Side-chain substitutions in a minibinder against a Pelistega nucleotidyltransferase

Target sequence: MKRSELRIDHCILDIEKYASLILEYVNDMTKEEFLADIKTLQAVTLNLIYLGEISTVLKNDYPKFLEQASKIEWKQIAGMRHQLVHGYFNIKEDLVWMATQEHIPNLLNQIPYLKEVAQKYLMQSQELPESKSEI

Starting binder sequence: SVENMTKEEIIERLAKLMMELEKAKLIANGEDPSALEKLDFEDFEDSAYILYKFNKEQVLKELRKQ

Backbone model:
């Protein structure tokens, strides 16, 4: 109960953390430099996967919060992880690069909005995560 | 024809293709039939949406092969 309220706050902090690290890692790089830097490519990819895992937690445990936070493109976050993990059609590096240039900066700009929705949701809701009530 | 498909139809068709590829992979690996039942089409739709958004031409090329 108390942990469920802390979990949304922790998820948002982690979203901000991982998105910020991605931008830090690619700062001042060209696409050519990025694609040639296997350590940076792997670090960015891992952080994108972590973002997708957070979106899965929120979808499963807080679906109404996700619905209220509709400005966040949750499908893009989840789809990115799924594609990076499953690797269809061999376009991973281009996908990762485009995420750093458009998807991640947009997500970071929306963090204040996400925090505002979370505060509103938590003040209005005293319910357990919807998916965990089945025990 | 692929040329006459809407965005939504392209994404759905690609998601179906990717889900069939994952099923084939699981079967080839000898996975428990319950693994097939755990596949969620929405995950493949999300993945297909990303591919469409960032590499539409490759998506169309893959669908034309079908």
């Amino acid at each position: 109960m108390k942990r469920s309220e802390l979990r949304i706050d922790h998820c948002i902090l982690d979203i901000e953390k991982y998105a910020s690290l991605i931008l830090e890692y690619v700062n001042d790089m060209t696409k050519e430099e990025f694609l040639a830097d296997i350590k940076t490519l792997q670090a960015v990819t891992l952080n994108l996967i972590y973002l997708g895992e957070i979106s899965t937690v929120l979808k499963n445990d807080y679906p109404k919060f996700l619905e209220q936070a509709s400005k966040i493109e949750w499908k893009q976050i989840a789809g990115m992880r799924h594609q990076l993990v499953h690797g269809y059609f061999n376009i991973k590096e281009d996908l990762v690069w485009m995420a750093t240039q458009e998807h991640i900066p947009n997500l970071l700009n929306q963090i204040p909005y996400l925090k505002e929705v979370a505060q509103k949701y938590l003040m209005q809701s005293q319910e357990l995560p919807e998916s965990k009530s089945e025990i | 024809s692929v040329e006459n498909m809407t965005k939504e139809e392209i994404i759905e068709r690609l998601a179906k293709l990717m889900m069939e590829l994952e099923k084939a992979k699981l079967i080839a690996n000898g996975e428990d039939p319950s693994a097939l039942e755990k596949l969620d089409f929405e995950d493949f739709e999300d993945s297909a949406y990303i591919l469409y958004k960032f590499n539409k031409e490759q998506v169309l090329k893959e669908l034309r092969k079908q």

The site comprised a helical target surface including K75, Q76, G79, M80, H82 and Q83, and an adjacent loop bearing Y88, F89 and I91. The 66-residue binder laid helix 3 along this surface, while helices 1 and 4 met the loop. All structures and binding effects described here were computed rather than measured. Each candidate was made from, and compared with, the best binder so far, termed the parent sequence.

The first candidate changed E to Y at position 42 and F to Y at position 44. Binder E42 had formed a salt bridge with target K59, and F44 had rested against target H82 and Y88. Predicted affinity was greatly lowered. No reliable pose emerged, and the lost charge could not be separated from the added hydroxyl at 44.

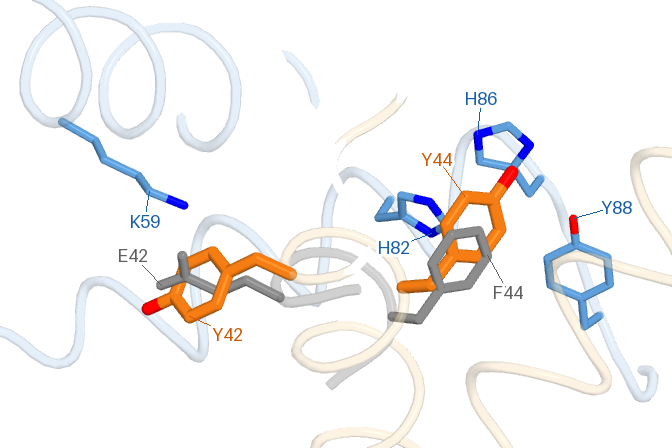
E to Y at 42 and F to Y at 44 near target K59, H82 and Y88, with old side chains gray, new ones orange and target residues blue. These views use one predicted model apiece and draw its polar contacts as dashes; the text follows the consensus of the predictions, so the two can differ.

I to A at position 50 shortened a side chain touching target Q76, G79 and M80. The binder showed essentially no change in predicted affinity, and the parent was retained. Alanine reached only G79, but binder F54 now touched M80, perhaps compensating.

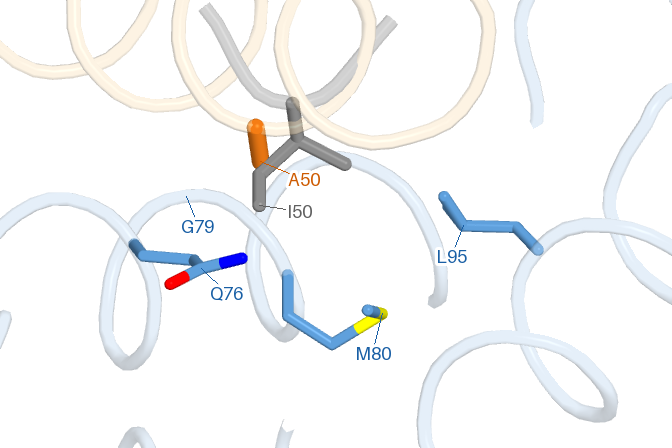
I to A at 50, with target Q76, G79 and M80.

F to T at position 44 removed the ring lying against target H82 and Y88. The computed verdict was strongly unfavorable. The complex could not be modelled with confidence, suggesting that a small polar residue could not replace the phenyl ring's packing.

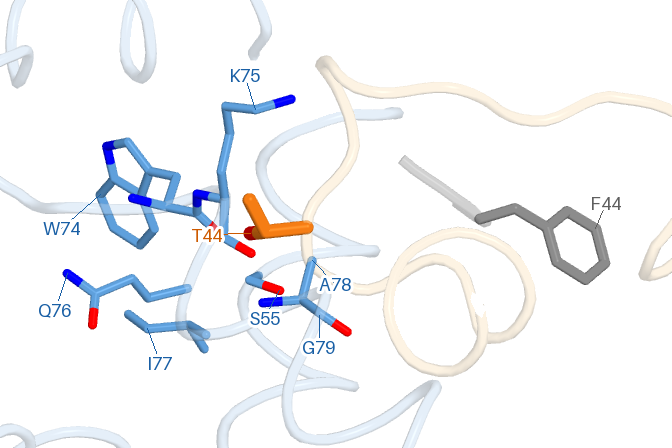
F to T at 44, superimposed on the parent pose near target residues 74 to 79.

D to I at position 46 was paired with I to K at position 50. Aspartate had formed a salt bridge with target K75, and isoleucine had covered target Q76, G79 and M80. Predicted affinity turned out far lower. No dependable pose was found; either losing the acid or placing a charge against methionine could have been responsible.

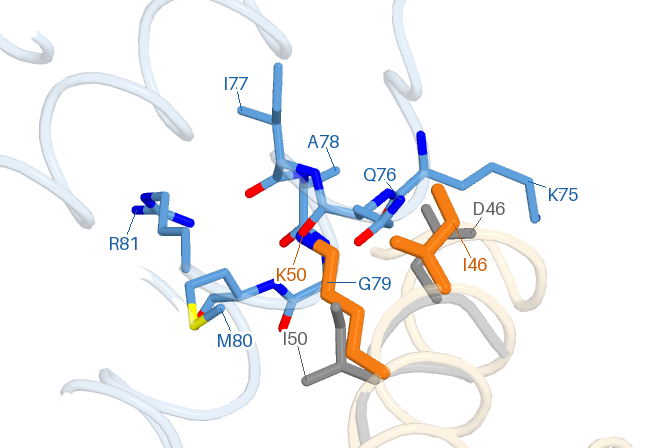
D to I at 46 and I to K at 50, superimposed on the parent pose near target K75, Q76, G79 and M80.

The next candidate combined I to V at position 50, over the same patch, with F to S at position 54, where the ring had touched target L95 and M98. The pair was predicted to strengthen binding and became the parent sequence. Valine preserved isoleucine's contacts, while serine touched M98. Less bulk may have let the helix settle better, although neither substitution was isolated.

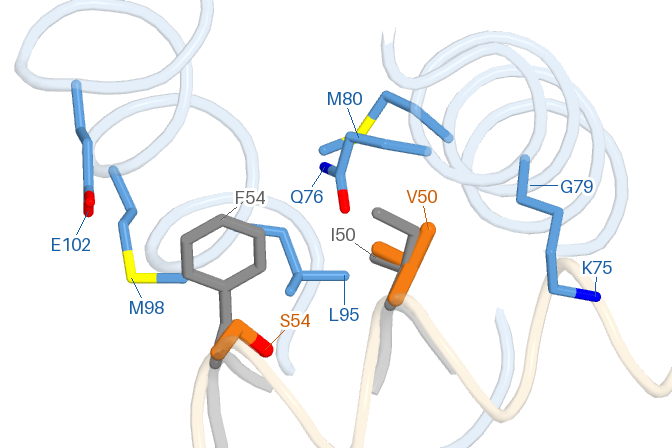
I to V at 50 and F to S at 54, with target Q76, G79, M80, L95 and M98.

D to S at position 46 accompanied E to D at position 62, altering the partners of target K75 and F89, respectively. Together they sharply reduced modelled affinity. No reliable pose remained to show whether the missing charge or the shorter reach mattered more.

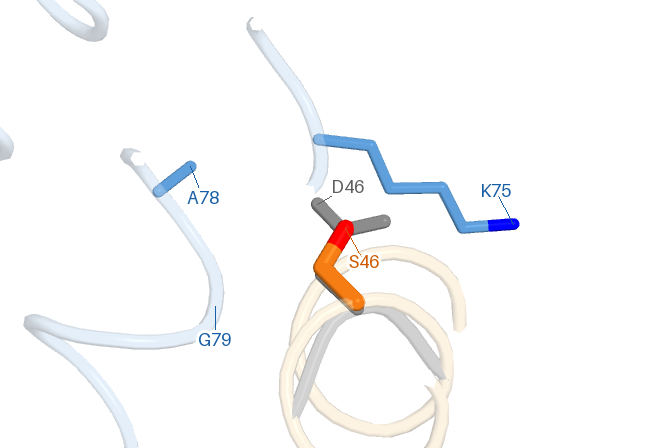
D to S at 46, with target K75, A78 and G79.

L to A at position 51 trimmed a side chain contacting target Q83, F89, I91 and L95. Predicted affinity was raised, and the substitution was carried forward. Alanine still touched F89 and I91, and binder S47 gained a backbone hydrogen bond with target Q83, suggesting that leucine had hindered a close approach. Target K75 also exchanged its salt bridge partner from binder D46 to E42.

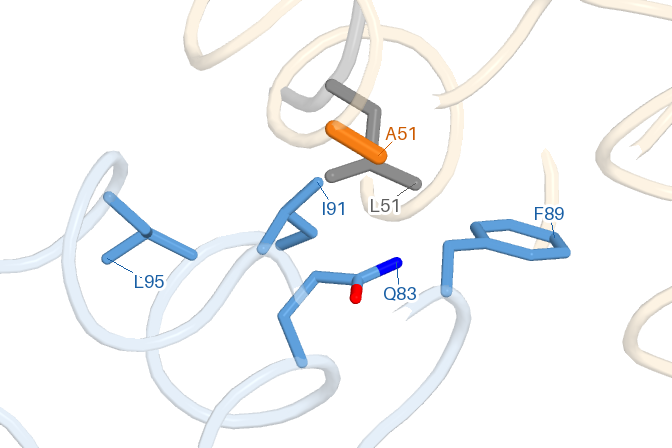
L to A at 51, with target Q83, F89, I91 and L95.

D to Q at position 46 was combined with S to E at position 54. In this parent, aspartate touched target K75 and serine touched target D94 and L95. The candidate showed a loss of predicted affinity. Glutamine kept the K75 contact, and glutamate hydrogen-bonded to target Q76 and H103. Bringing an acid near D94, or removing one near K75, may have outweighed those bonds.

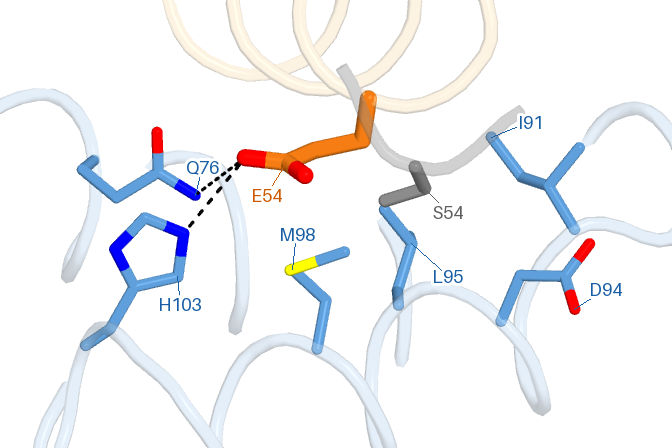
S to E at 54, with target Q76, D94, L95 and H103.

D to P at position 46 replaced the residue beside target K75 on its own. The computed verdict was highly unfavorable. No credible pose was obtained. Proline lacks both the charge and a backbone amide hydrogen, and probably disturbed helix 3.

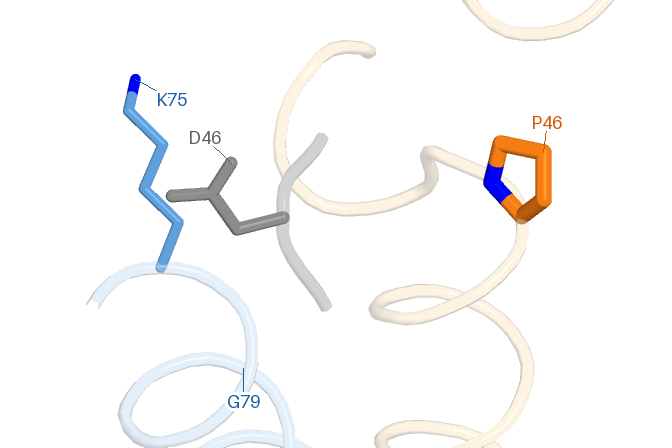
D to P at 46, superimposed on the parent pose beside target K75 and G79.

L to M at position 14 came with E to F at position 42. Leucine had touched target F89, and glutamate had paired with target K75. Predicted affinity turned out much lower. Methionine still met F89, whereas phenylalanine found no stable partner. The lost salt bridge was a plausible cause, although the methionine may have contributed.

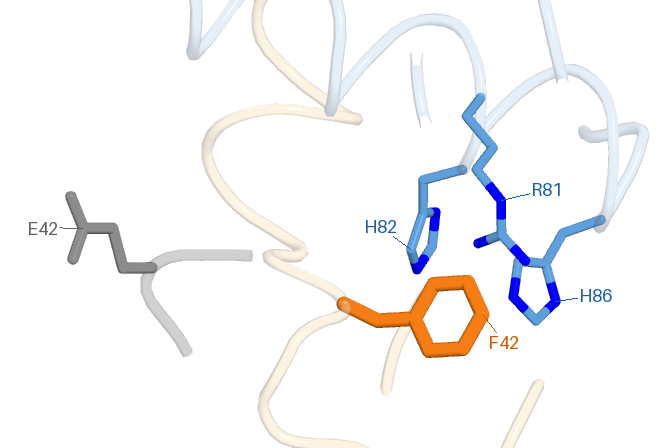
E to F at 42, with the parent binder superimposed on the new pose near target R81, H82 and H86.

V to S at position 50 put a hydroxyl where valine had contacted target Q76, G79, M80 and L95. It was predicted to weaken binding. Serine hydrogen-bonded to Q76 and retained G79 and M80 but lost L95. Since alanine had been tolerated in an earlier parent, polarity seemed a likelier cause than size alone.

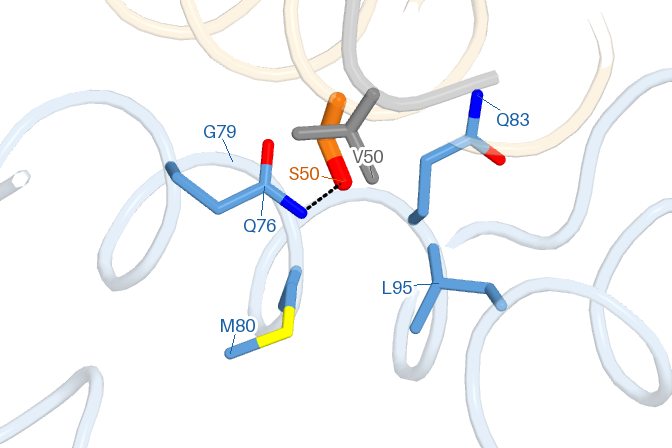
V to S at 50, with target Q76, G79, M80 and L95.

M to L at position 18 altered a helix 1 contact with target Y88 and F89. In the modelled complex, this was an affinity-reducing change. Leucine touched both rings, but binder S54 and N55 lost contact with target D94. Unbranched, flexible methionine may have fitted the loop better.

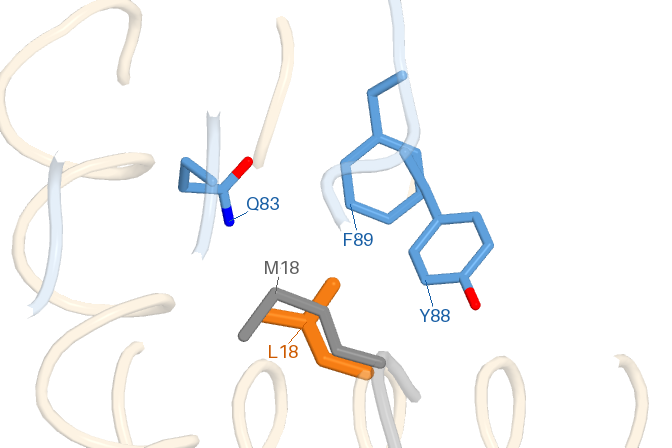
M to L at 18, with target Y88 and F89.

L to I at position 14 moved the branch point of a side chain resting on target F89. Relative to the parent, predicted affinity was lowered. Isoleucine still touched F89 and only the contact of binder A51 with target I91 disappeared, so the contacts offered little explanation.

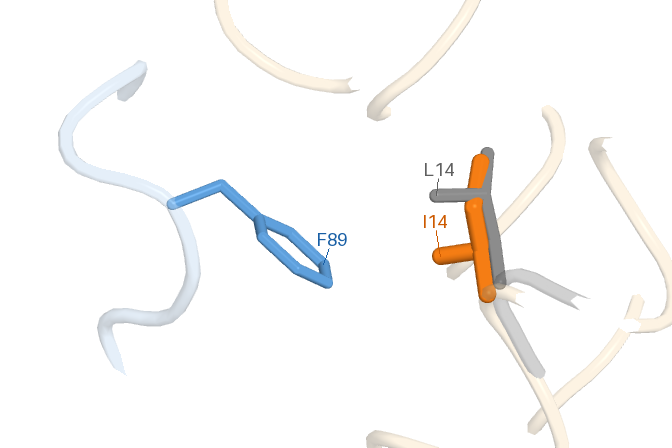
L to I at 14, with target F89.

S to E at position 47 was paired with A to S at position 51. S47 had hydrogen-bonded to target H82 and Q83, and A51 had touched target F89 and I91. The binder showed a large loss of computed affinity. Glutamate bonded to H82 and the target Y88 backbone but no longer to Q83, and the new serine touched only F89. Binder E22 also lost its hydrogen bonds to target H86 and Y88, so the longer side chain at 47 may have displaced helix 1, though it was not tested alone.

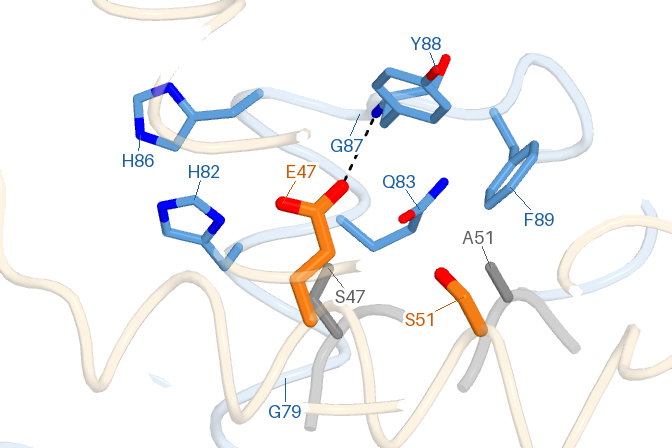
S to E at 47 and A to S at 51, with target H82, Q83, Y88 and F89.

K to F at position 53 accompanied S to F at position 54. Lysine had hydrogen-bonded to target Q76 and touched M98, while serine lay against target D94 and L95. The predicted effect on binding was unfavorable. F53 touched Q76 without a hydrogen bond, F54 met target M80, L95 and M98, and binder N55 left target D94. The added hydrophobic surface apparently did not repay the lost polar contacts.

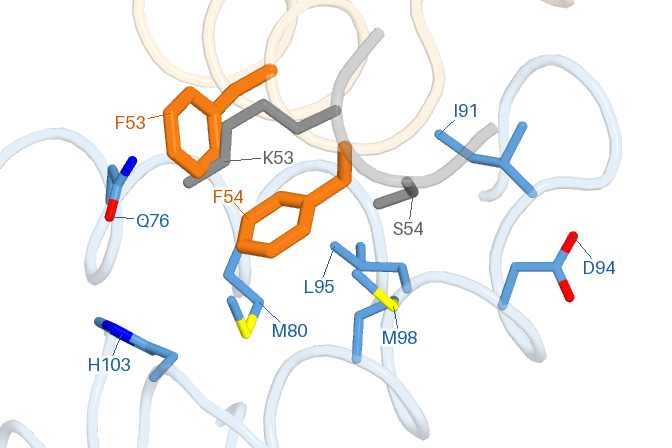
K to F at 53 and S to F at 54, with target Q76, M80, L95 and M98.

E to Y at position 62 placed a ring where helix 4 touched target F89. Modelled affinity turned out lower. Tyrosine kept that contact, but binder L17 lost its own with F89, suggesting competition for space.

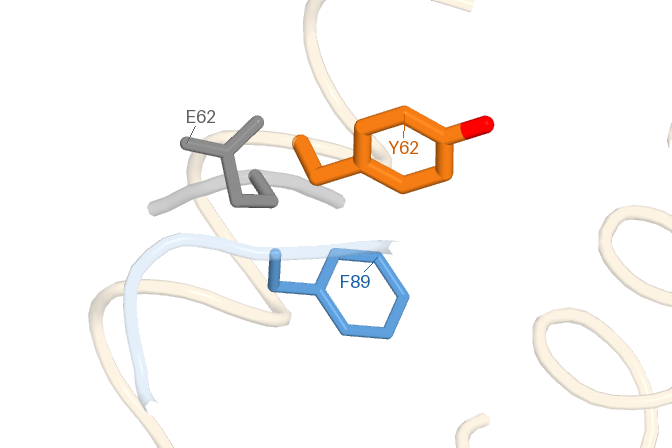
E to Y at 62, with target F89.

L to Y at position 17 placed a ring at a helix 1 contact with target F89. It was predicted to strengthen binding and was retained. Tyrosine touched F89, possibly adding favorable aromatic packing. Salt bridges from binder E42 to target K59 and binder D46 to target K75 also returned, but both had reappeared in poorer candidates and could not alone explain the gain.

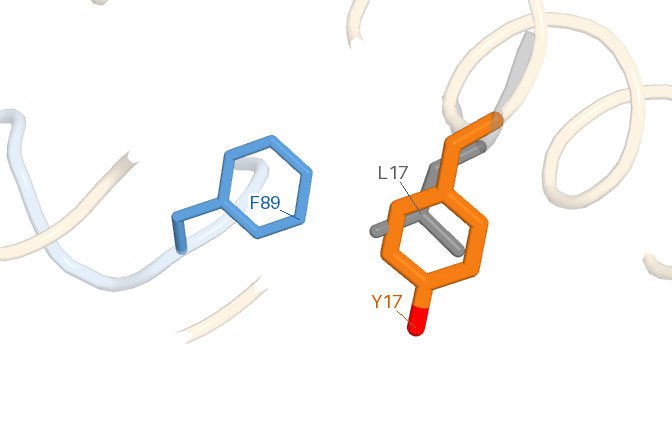
L to Y at 17, with target F89.

This last candidate was the best overall, with a confidently modelled interface and far stronger predicted binding than the starting design. It carried L to Y at 17, I to V at 50, L to A at 51 and F to S at 54.

Final binder sequence: SVENMTKEEIIERLAKYMMELEKAKLIANGEDPSALEKLDFEDFEDSAYVAYKSNKEQVLKELRKQ

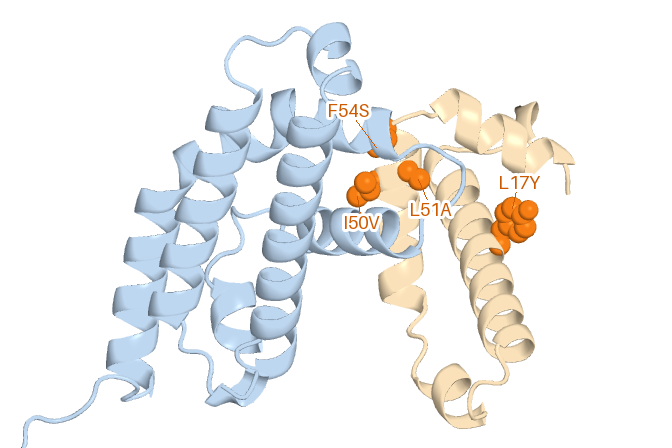
The final complex, with the target pale blue, the binder pale orange and side chains differing from the start as orange spheres.

Overall, the predictions favored a binder that surrounded target Y88 and F89 with L14, Y17, M18 and E62, supported by E22 hydrogen-bonding to target H86 and Y88. On helix 3, they favored phenylalanine at 44 against target H82 and Y88, and serine at 47 bonding to target H82 and Q83. Acids at 42 and 46 suited target K59 and K75, although most of their replacements were tested in pairs. The rest of that face did best with compact side chains: nonpolar valine at 50 and alanine at 51, and serine at 54, beside K53 bonding to target Q76. The predictions argued against proline in helix 3, polar residues at 44 or 50, renewed bulk at 51 or 54, a ring at 62, and even conservative hydrophobic exchanges at 14 and 18.